Reshaping a nanobody against a DUF1330 protein

The target is a DUF1330 domain-containing protein from Alphaproteobacteria: MFHMLTCFDLKPGTEIGAFRSSYSDFVKYMQSINLVEGTGPIGERQSDTAMDTDGERDHSFFVIMSFKDRAQVDEAVALLYAHDGPSEVAHKAVYWKVENPVFICWQDLD

The starting binder is this nanobody, numbered sequentially like the target: QVQLQESGGGLVQPGGSLRLSCAASGTIFSRYEVGWYRQAPGKERELVASIFPIGYPDYAESVEGRFTISRDNVKNTLYLQMNSLKPEDTAMYYCRDGRYKSWGQGTQVTVSS

This is the structural model for those sequences.
């Protein structure tokens, strides 16, 4: 499988519950057209533990989206770059709420 | 230190136009998500327009088709072109840098006959 971690903050005036709703709608839509396999839970950073050692990022929230393979993620990106149709409506509801995103991608090793 | 300075506000009649500017130091607008917010008296501050480094600009429904966000990478300046202004657009307008979460002091826009 192919995975994308999104590290992000919320824009001022946005509550995490509103983001969760829009994110769920986006993932469900993309699953319905076979362009996303699934998502992990939305997480909140726990920077006060000894295991949180990253000094570079200061994001409050994290989520992992998963895809069948690299070809599925490339198709999903191409669709979203078109900035059109129902995929864009659902995607805008998410990125309109987000600021300072960082994406980290990996593929499972055999 | 990030410093953001808005300008270009003023008094304008309904249907008029204004162009807001935001000059920045300590950040590079082309590298981060940046946007314009506004706050009317007694209301919450709301996002009006934003632009991501590689993404397209995007707008609140209430201003789509009337406002245009843009940036000048050479001058490190963010713009908001506001056309077909309405009384409900009256607010203090703020520039925000999403990376450093910085605000300017704001520029007042008043749409009144």
């Amino acid at each position: 499988m192919f995975h994308m971690l999104t590290c992000f903050d919320l824009k001022p005036g946005t509550e995490i519950g509103a983001f969760r709703s829009s994110y769920s709608d986006f993932v469900k839509y993309m699953q319905s057209i076979n362009l996303v396999e699934g998502t992990g839970p939305i997480g909140e950073r726990q920077s006060d533990t000894a295991m949180d050692t990253d000094g570079e990022r200061d994001h409050s929230f994290f989520v992992i989206m998963s895809f069948k393979d690299r070809a599925q993620v490339d198709e999903a990106v191409a669709l979203l770059y078109a900035h059109d149709g129902p995929s864009e409506v659902a995607h805008k509801a998410v990125y309109w709420k987000v600021e300072n995103p960082v994406f980290i991608c990996w593929q499972d090793l055999d | 230190q990030v410093q953001l300075q808005e300008s270009g506000g003023g008094l304008v009649q309904p249907g008029g136009s204004l162009r807001l500017s935001c000059a920045a130091s300590g950040t590079i607008f082309s590298r981060y998500e940046v946007g314009w917010y506004r706050q009317a008296p007694g209301k919450e501050r709301e996002l009006v327009a934003s632009i991501f480094p590689i993404g397209y600009p995007d707008y609140a429904e209430s201003v789509e088709g009337r406002f245009t966000i843009s940036r000048d990478n050479v001058k490190n300046t963010l713009y908001l072109q506001m056309n077909s202004l309405k009384p409900e657009d009256t607010a203090m307008y703020y520039c925000r840098d999403g990376r450093y979460k910085s605000w300017g002091q704001g520029t007042q826009v008043t749409v009144s006959s």

All structures and binding outcomes here are computed, and none has been checked by experiment.

The first round makes two replacements in the binder, Y59I in CDR2 and G98P in CDR3. Y59 hydrogen-bonds through its backbone to target K92, and G98 grazes target E99 and N100. The result is a large predicted loss against the baseline, which is the starting design. The model cannot place the variant with confidence. Proline may restrict a loop that needs glycine's freedom, though either replacement could be responsible.

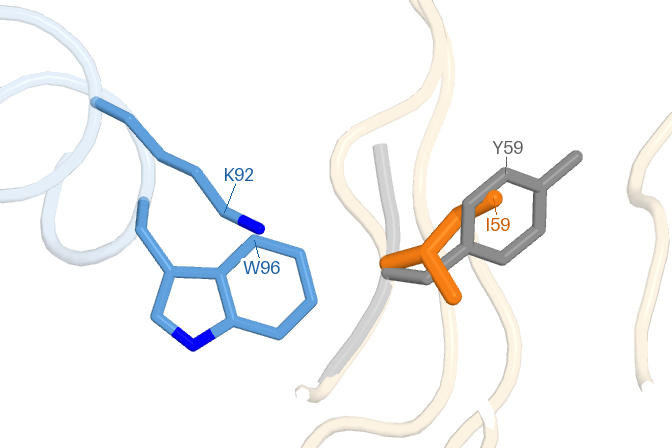
Y59I, overlaid on the baseline pose near target K92 and W96, with the old side chain gray, the new one orange and target residues blue. In every panel, a dashed line is a polar contact in that particular model; a bond that most other predictions lack is treated as absent in the text.

Round two pairs D58W in CDR2 with R96V in CDR3. Binder D58 lies against a target helix, touching W96, forming a salt bridge with K92 and hydrogen-bonding to Y95, with the like-charged E88 nearby. Binder R96 rests on target P12 and forms a salt bridge with E99. This variant is much less likely to bind, by the model, and has no reliable pose. Losing charge pairs on both loops may be the cause.

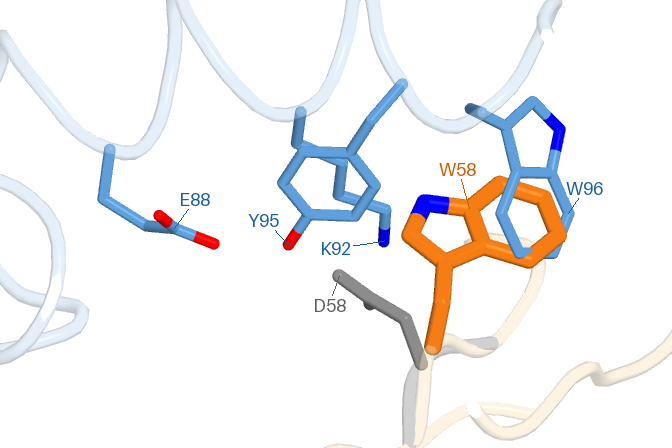
D58W, overlaid on the baseline pose beside target E88, K92, Y95 and W96.

Next come R96W and R99N, both in the binder's CDR3. R96 pairs with target E99, and R99 with the target's own D58. A large predicted loss follows, with no dependable placement. Neutral side chains probably serve these acidic partners poorly.

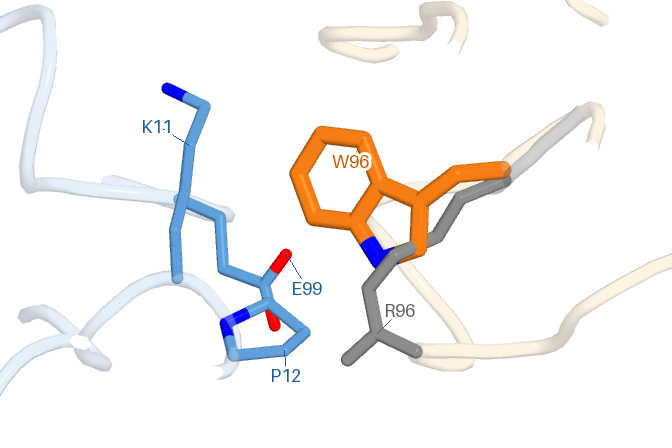
R96W, overlaid on the baseline pose near target K11, P12 and E99.

Round four tries D58N and Y59D, at the neighboring binder residues that hold target K92 by a salt bridge and a backbone hydrogen bond. The model rates binding far less likely and offers no trustworthy pose. Moving the negative charge one position along apparently fails to preserve the arrangement.

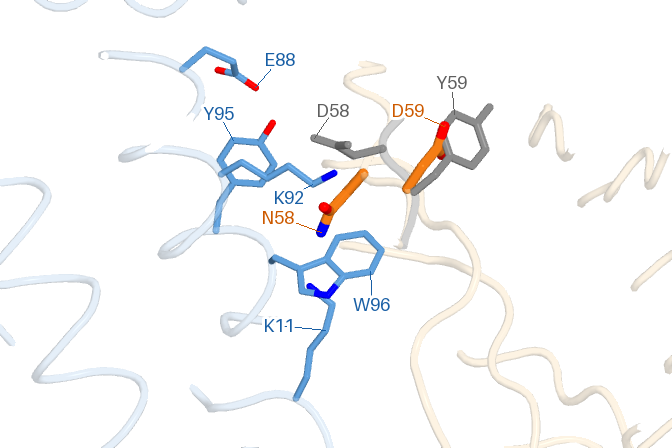
D58N and Y59D, overlaid on the baseline pose near target K92, Y95 and W96.

Round five combines F52W with R96L. Binder F52, in CDR2, sits against target Y95 and P101, while R96 reaches target P12 and E99. The predicted loss is large, and the pose uncertain. Tryptophan may be too bulky here, but every replacement of R96 has accompanied a steep drop, which casts suspicion on losing its charge.

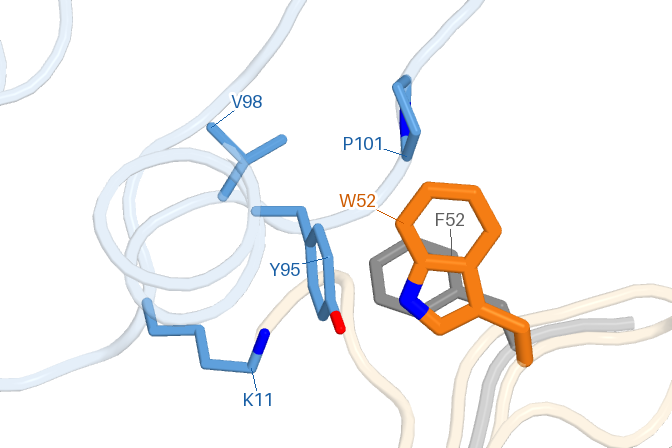
F52W, overlaid on the baseline pose near target Y95, V98 and P101.

In round six, F52I replaces the ring that meets target Y95 and P101, and K101R replaces the CDR3 lysine that forms a salt bridge with target D9. The variant is far less likely to bind, by the model, which finds no convincing pose. Hydrophobicity and charge are both conserved, so shape probably matters at one or both positions.

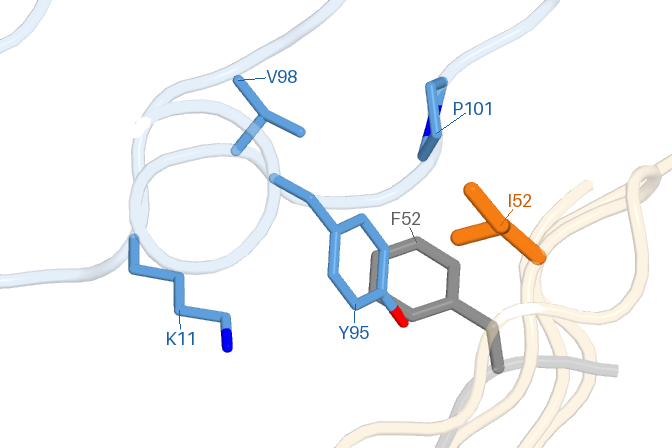
F52I beside target K11, Y95, V98 and P101.

Round seven makes D58T and K101S, at the binder residues paired with target K92 and D9 respectively. It brings a large predicted loss and leaves the placement unresolved. Short hydroxyl side chains cannot form either salt bridge, which may explain the drop.

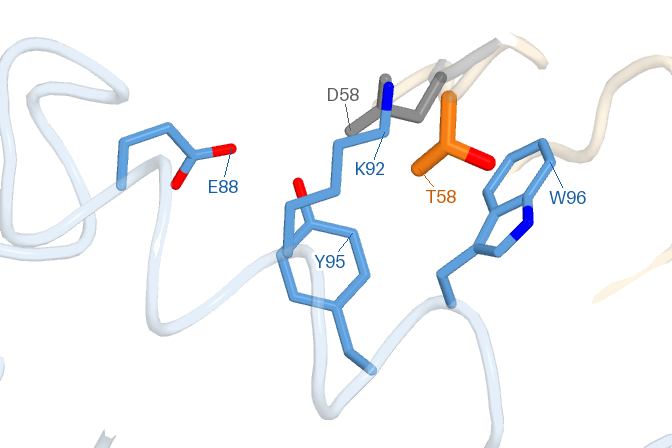
D58T, overlaid on the baseline pose beside target E88, K92, Y95 and W96.

Round eight stays in CDR2 with I54T and D58M. Binder I54 only brushes target Y81, while D58 engages K92, Y95 and W96 on the target helix. This is a predicted gain, and both replacements enter the baseline.

T54 has no consistent partner, and M58 lies against target Y95 and W96. Binder F52 loses touch with target P101, and CDR1's E33 is no longer close to the like-charged target E99. Methionine gives up the salt bridge but also avoids repulsion from target E88, so the trade may be tolerable. Its share of the gain cannot be separated from threonine's.

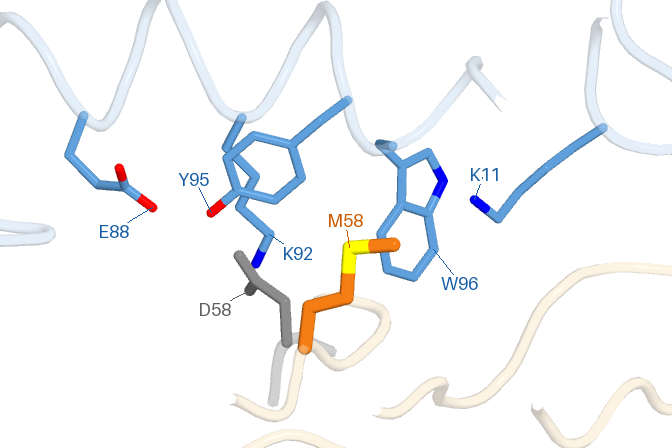
D58M near target E88, K92, Y95 and W96.

Round nine applies P53V and M58D. Binder P53, in CDR2, has no steady contact, and M58 rests on the rings of target Y95 and W96. The design is more likely to bind, by the model, and becomes the baseline.

V53 reaches target P101, binder F52 picks up target W96, and the restored D58 regains its bonds to target K92 and Y95. Only P53V and I54T now differ from the start, so together they account for the progress. Valine may help by adding a nonpolar contact or by freeing the backbone from proline.

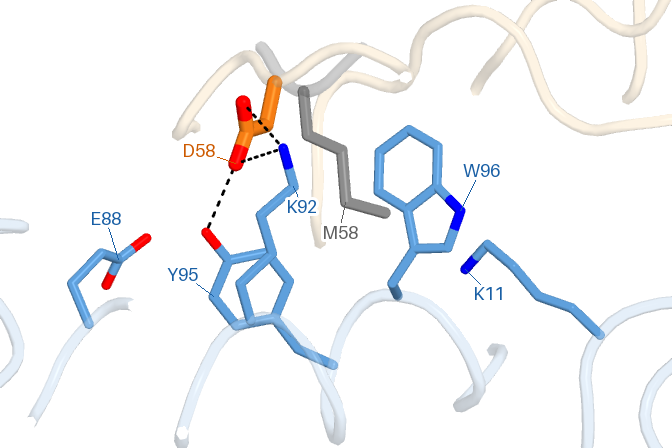
M58D near target E88, K92, Y95 and W96.

Round ten tests V53T and D58E. Binder V53 touches target P101, and D58 bonds to target K92 and Y95. The outcome is a predicted loss. E58 keeps the salt bridge but lacks the hydrogen bond, T53 finds no lasting partner, and binder F52 slips off target W96. A hydroxyl may suit the nonpolar P101 less well than valine's methyl does.

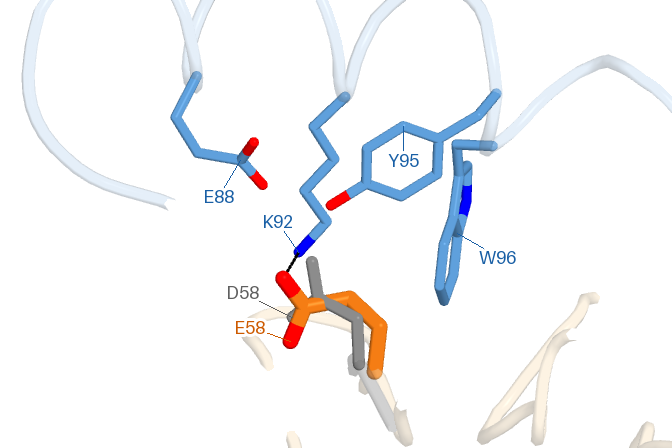
D58E beside target E88, K92, Y95 and W96.

Y56H and G98S make up round eleven. Binder Y56, in CDR2, leans on target H83 and Y95, and G98 skims target E99 and N100. By the model, binding becomes less likely. H56 retains only target H83, and S98 presses on target E99. Binder V53 loses target P101, while F52 and framework A60 give up target W96 as binder D58 gains it. The smaller ring may support CDR2 less well, or serine may shift the binder.

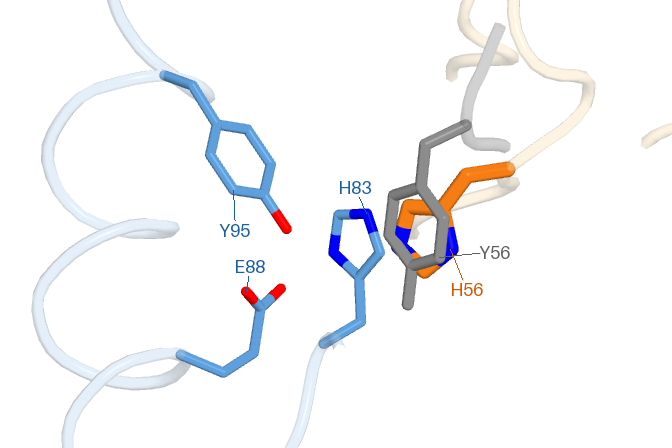
Y56H near target H83, E88 and Y95.

Round twelve brings T54E and D58G. In this baseline binder T54 touches target Y81, and D58 holds target K92 and Y95. The prediction is essentially unchanged, so the baseline stays. E54 makes a backbone hydrogen bond to target Y81, G58 hardly meets target Y95 and W96, and binder E33 again approaches target E99. The aspartate is evidently dispensable here, perhaps because repulsion from target E88 offsets its bonds, or because E54 compensates.

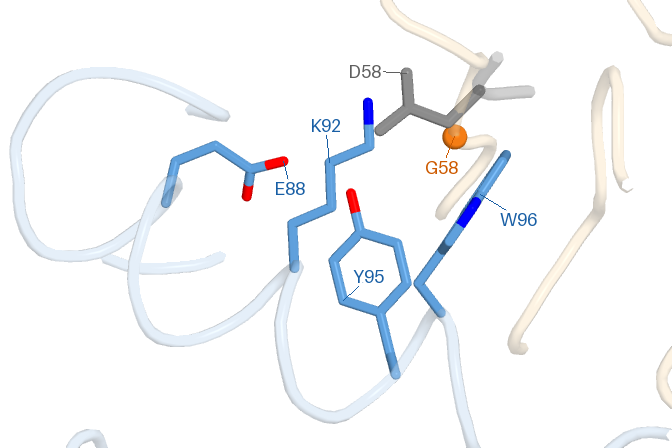
D58G beside target E88, K92, Y95 and W96.

Round thirteen joins F52G to T54E. Binder F52 lies on target Y95 and W96, and T54 on target Y81. The pair gives a predicted loss. Neither new residue keeps a regular contact, and binder V53 leaves target P101, although binder D58 settles against target Y95 and W96. Since T54E was tolerated in the previous pairing, the missing phenyl ring is the likelier cause.

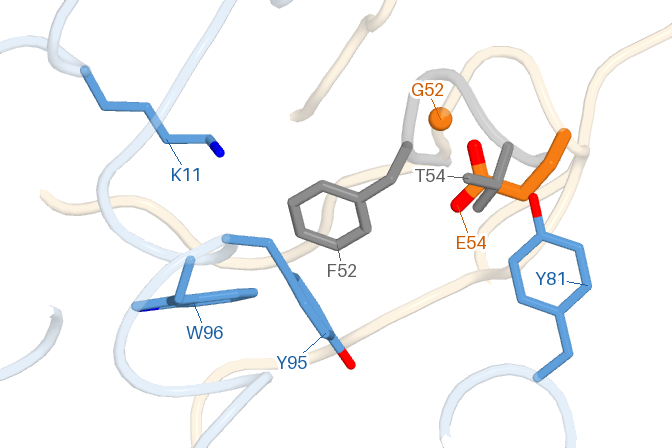
F52G and T54E near target K11, Y81, Y95 and W96.

In round fourteen, V53M and D58Q replace the binder residues that touch target P101 and bond to target K92 and Y95. The variant is much less likely to bind, by the model. M53 reaches target F103 instead of P101, and Q58 lies along target K92, Y95 and W96 without the polar bonds. Binder F52 trades target W96 for P101, and framework E64 pairs with target K92. These contacts do not explain so large a drop.

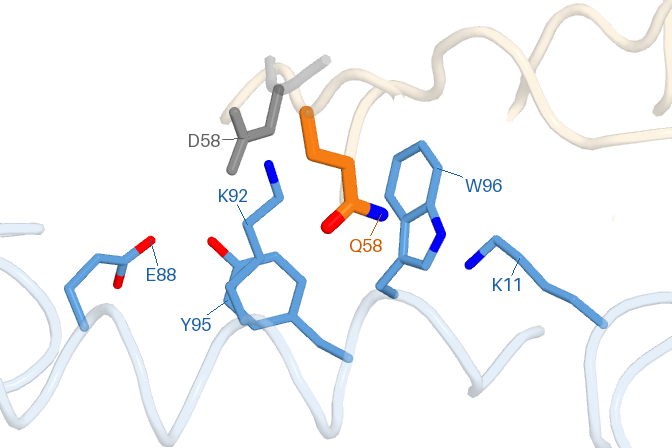
D58Q near target E88, K92, Y95 and W96.

Round fifteen combines Y56L with D58W. Binder Y56 spans target H83 and Y95, and D58 pairs with target K92. A predicted loss results. W58 hydrogen-bonds to target E88 and spreads over H91, K92, Y95 and W96, but L56 keeps only target H83, and binder F52 loses target W96. The broad tryptophan contact may come at its neighbors' expense, or fail to make up for the missing tyrosine.

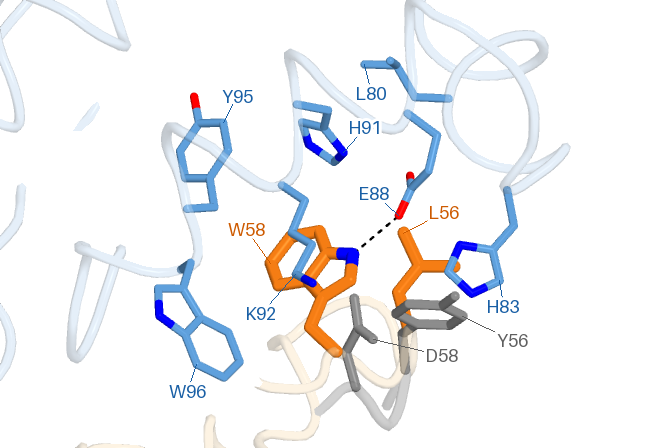
D58W and Y56L among target H83, E88, H91, K92, Y95 and W96.

Round sixteen takes Y56L with K101N, changing the binder's ring against target H83 and Y95 and its partner for target D9. The predicted loss is large, with no credible pose. Leucine still allowed a pose in the previous round, and every replacement of K101 has come with a collapse, so the lysine looks important.

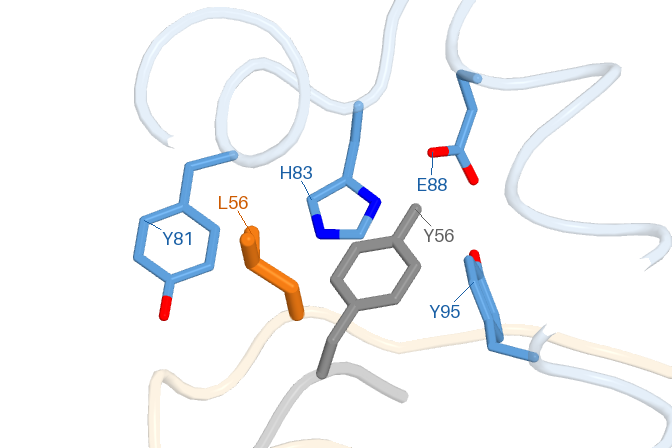
Y56L near target Y81, H83, E88 and Y95.

Round seventeen makes S50G and V53Y in CDR2. Binder S50 has no persistent contact, and V53 touches target P101. The model gives a predicted gain, and both replacements join the baseline.

Y53 hydrogen-bonds to target H91 and nestles among H91, Y95, V98, P101 and F103. Binder T54 now meets target H83 and Y95, and binder E33 reaches target P101. Tyrosine plausibly suits this patch because its ring covers nonpolar surface while its hydroxyl finds a polar partner. G50 stays out of contact but may help by giving the loop room.

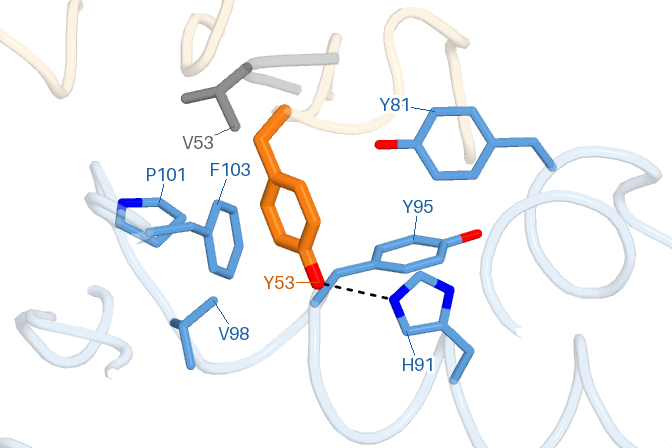
V53Y among target H91, Y95, V98, P101 and F103.

Round eighteen tries F52R and Y53P. Binder F52 rests on target K11, Y95 and W96, and Y53 fills the patch between target H91 and F103. Binding is far less likely, by the model, and the baseline stands. R52 turns to a hydrogen bond with target H83 and a salt bridge with E88, while P53 touches only target Y95. Binder T54 loses its new contacts, and binder D58 gains target W96 but loses its salt bridge. The new polar bonds probably cannot repay the loss of both rings.

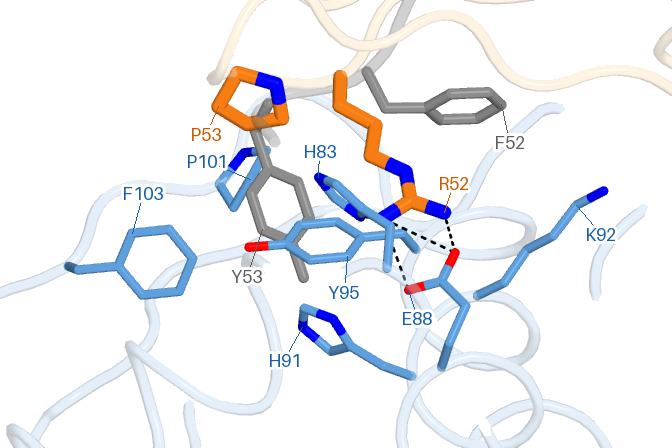
Y53P and F52R near target H83, E88, H91, Y95, P101 and F103.

The best design overall comes from round seventeen. It carries S50G, P53Y and I54T, a large predicted gain over the start with a confidently modelled interface: QVQLQESGGGLVQPGGSLRLSCAASGTIFSRYEVGWYRQAPGKERELVAGIFYTGYPDYAESVEGRFTISRDNVKNTLYLQMNSLKPEDTAMYYCRDGRYKSWGQGTQVTVSS

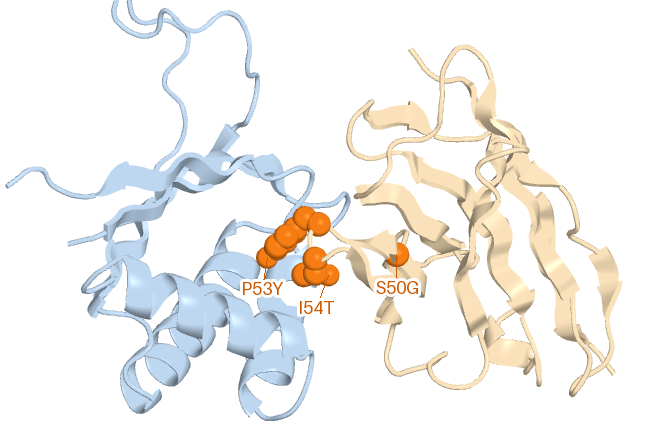
The final complex, with the target pale blue, the binder pale orange and side chains that differ from the start as orange spheres.

Against this target, the predictions favor aromatic side chains in CDR2: phenylalanine at 52 against target Y95 and W96, tyrosine at 53 reaching H91 and the nonpolar patch around P101, and tyrosine at 56 against H83. Glycine at 50 and threonine at 54 accompany them. Binder position 58 is more forgiving: aspartate pairs with target K92, but methionine and glycine also appear in designs that hold up.

The predictions also favor positive charge in CDR3, with R96 facing target E99 and K101 facing target D9 and D58. Untested but present in the final interface are binder E33 paired with target K11, framework Y37 and W103 on target P12, and framework L47 and A60 on target W96.

Since replacements came in pairs, individual blame is inferred. Still, the model argues against neutralizing binder R96, replacing K101 even with arginine, exchanging F52 or Y56, or disturbing Y59 and G98. It gives no reason to add bulk at 58 simply to touch more of the target.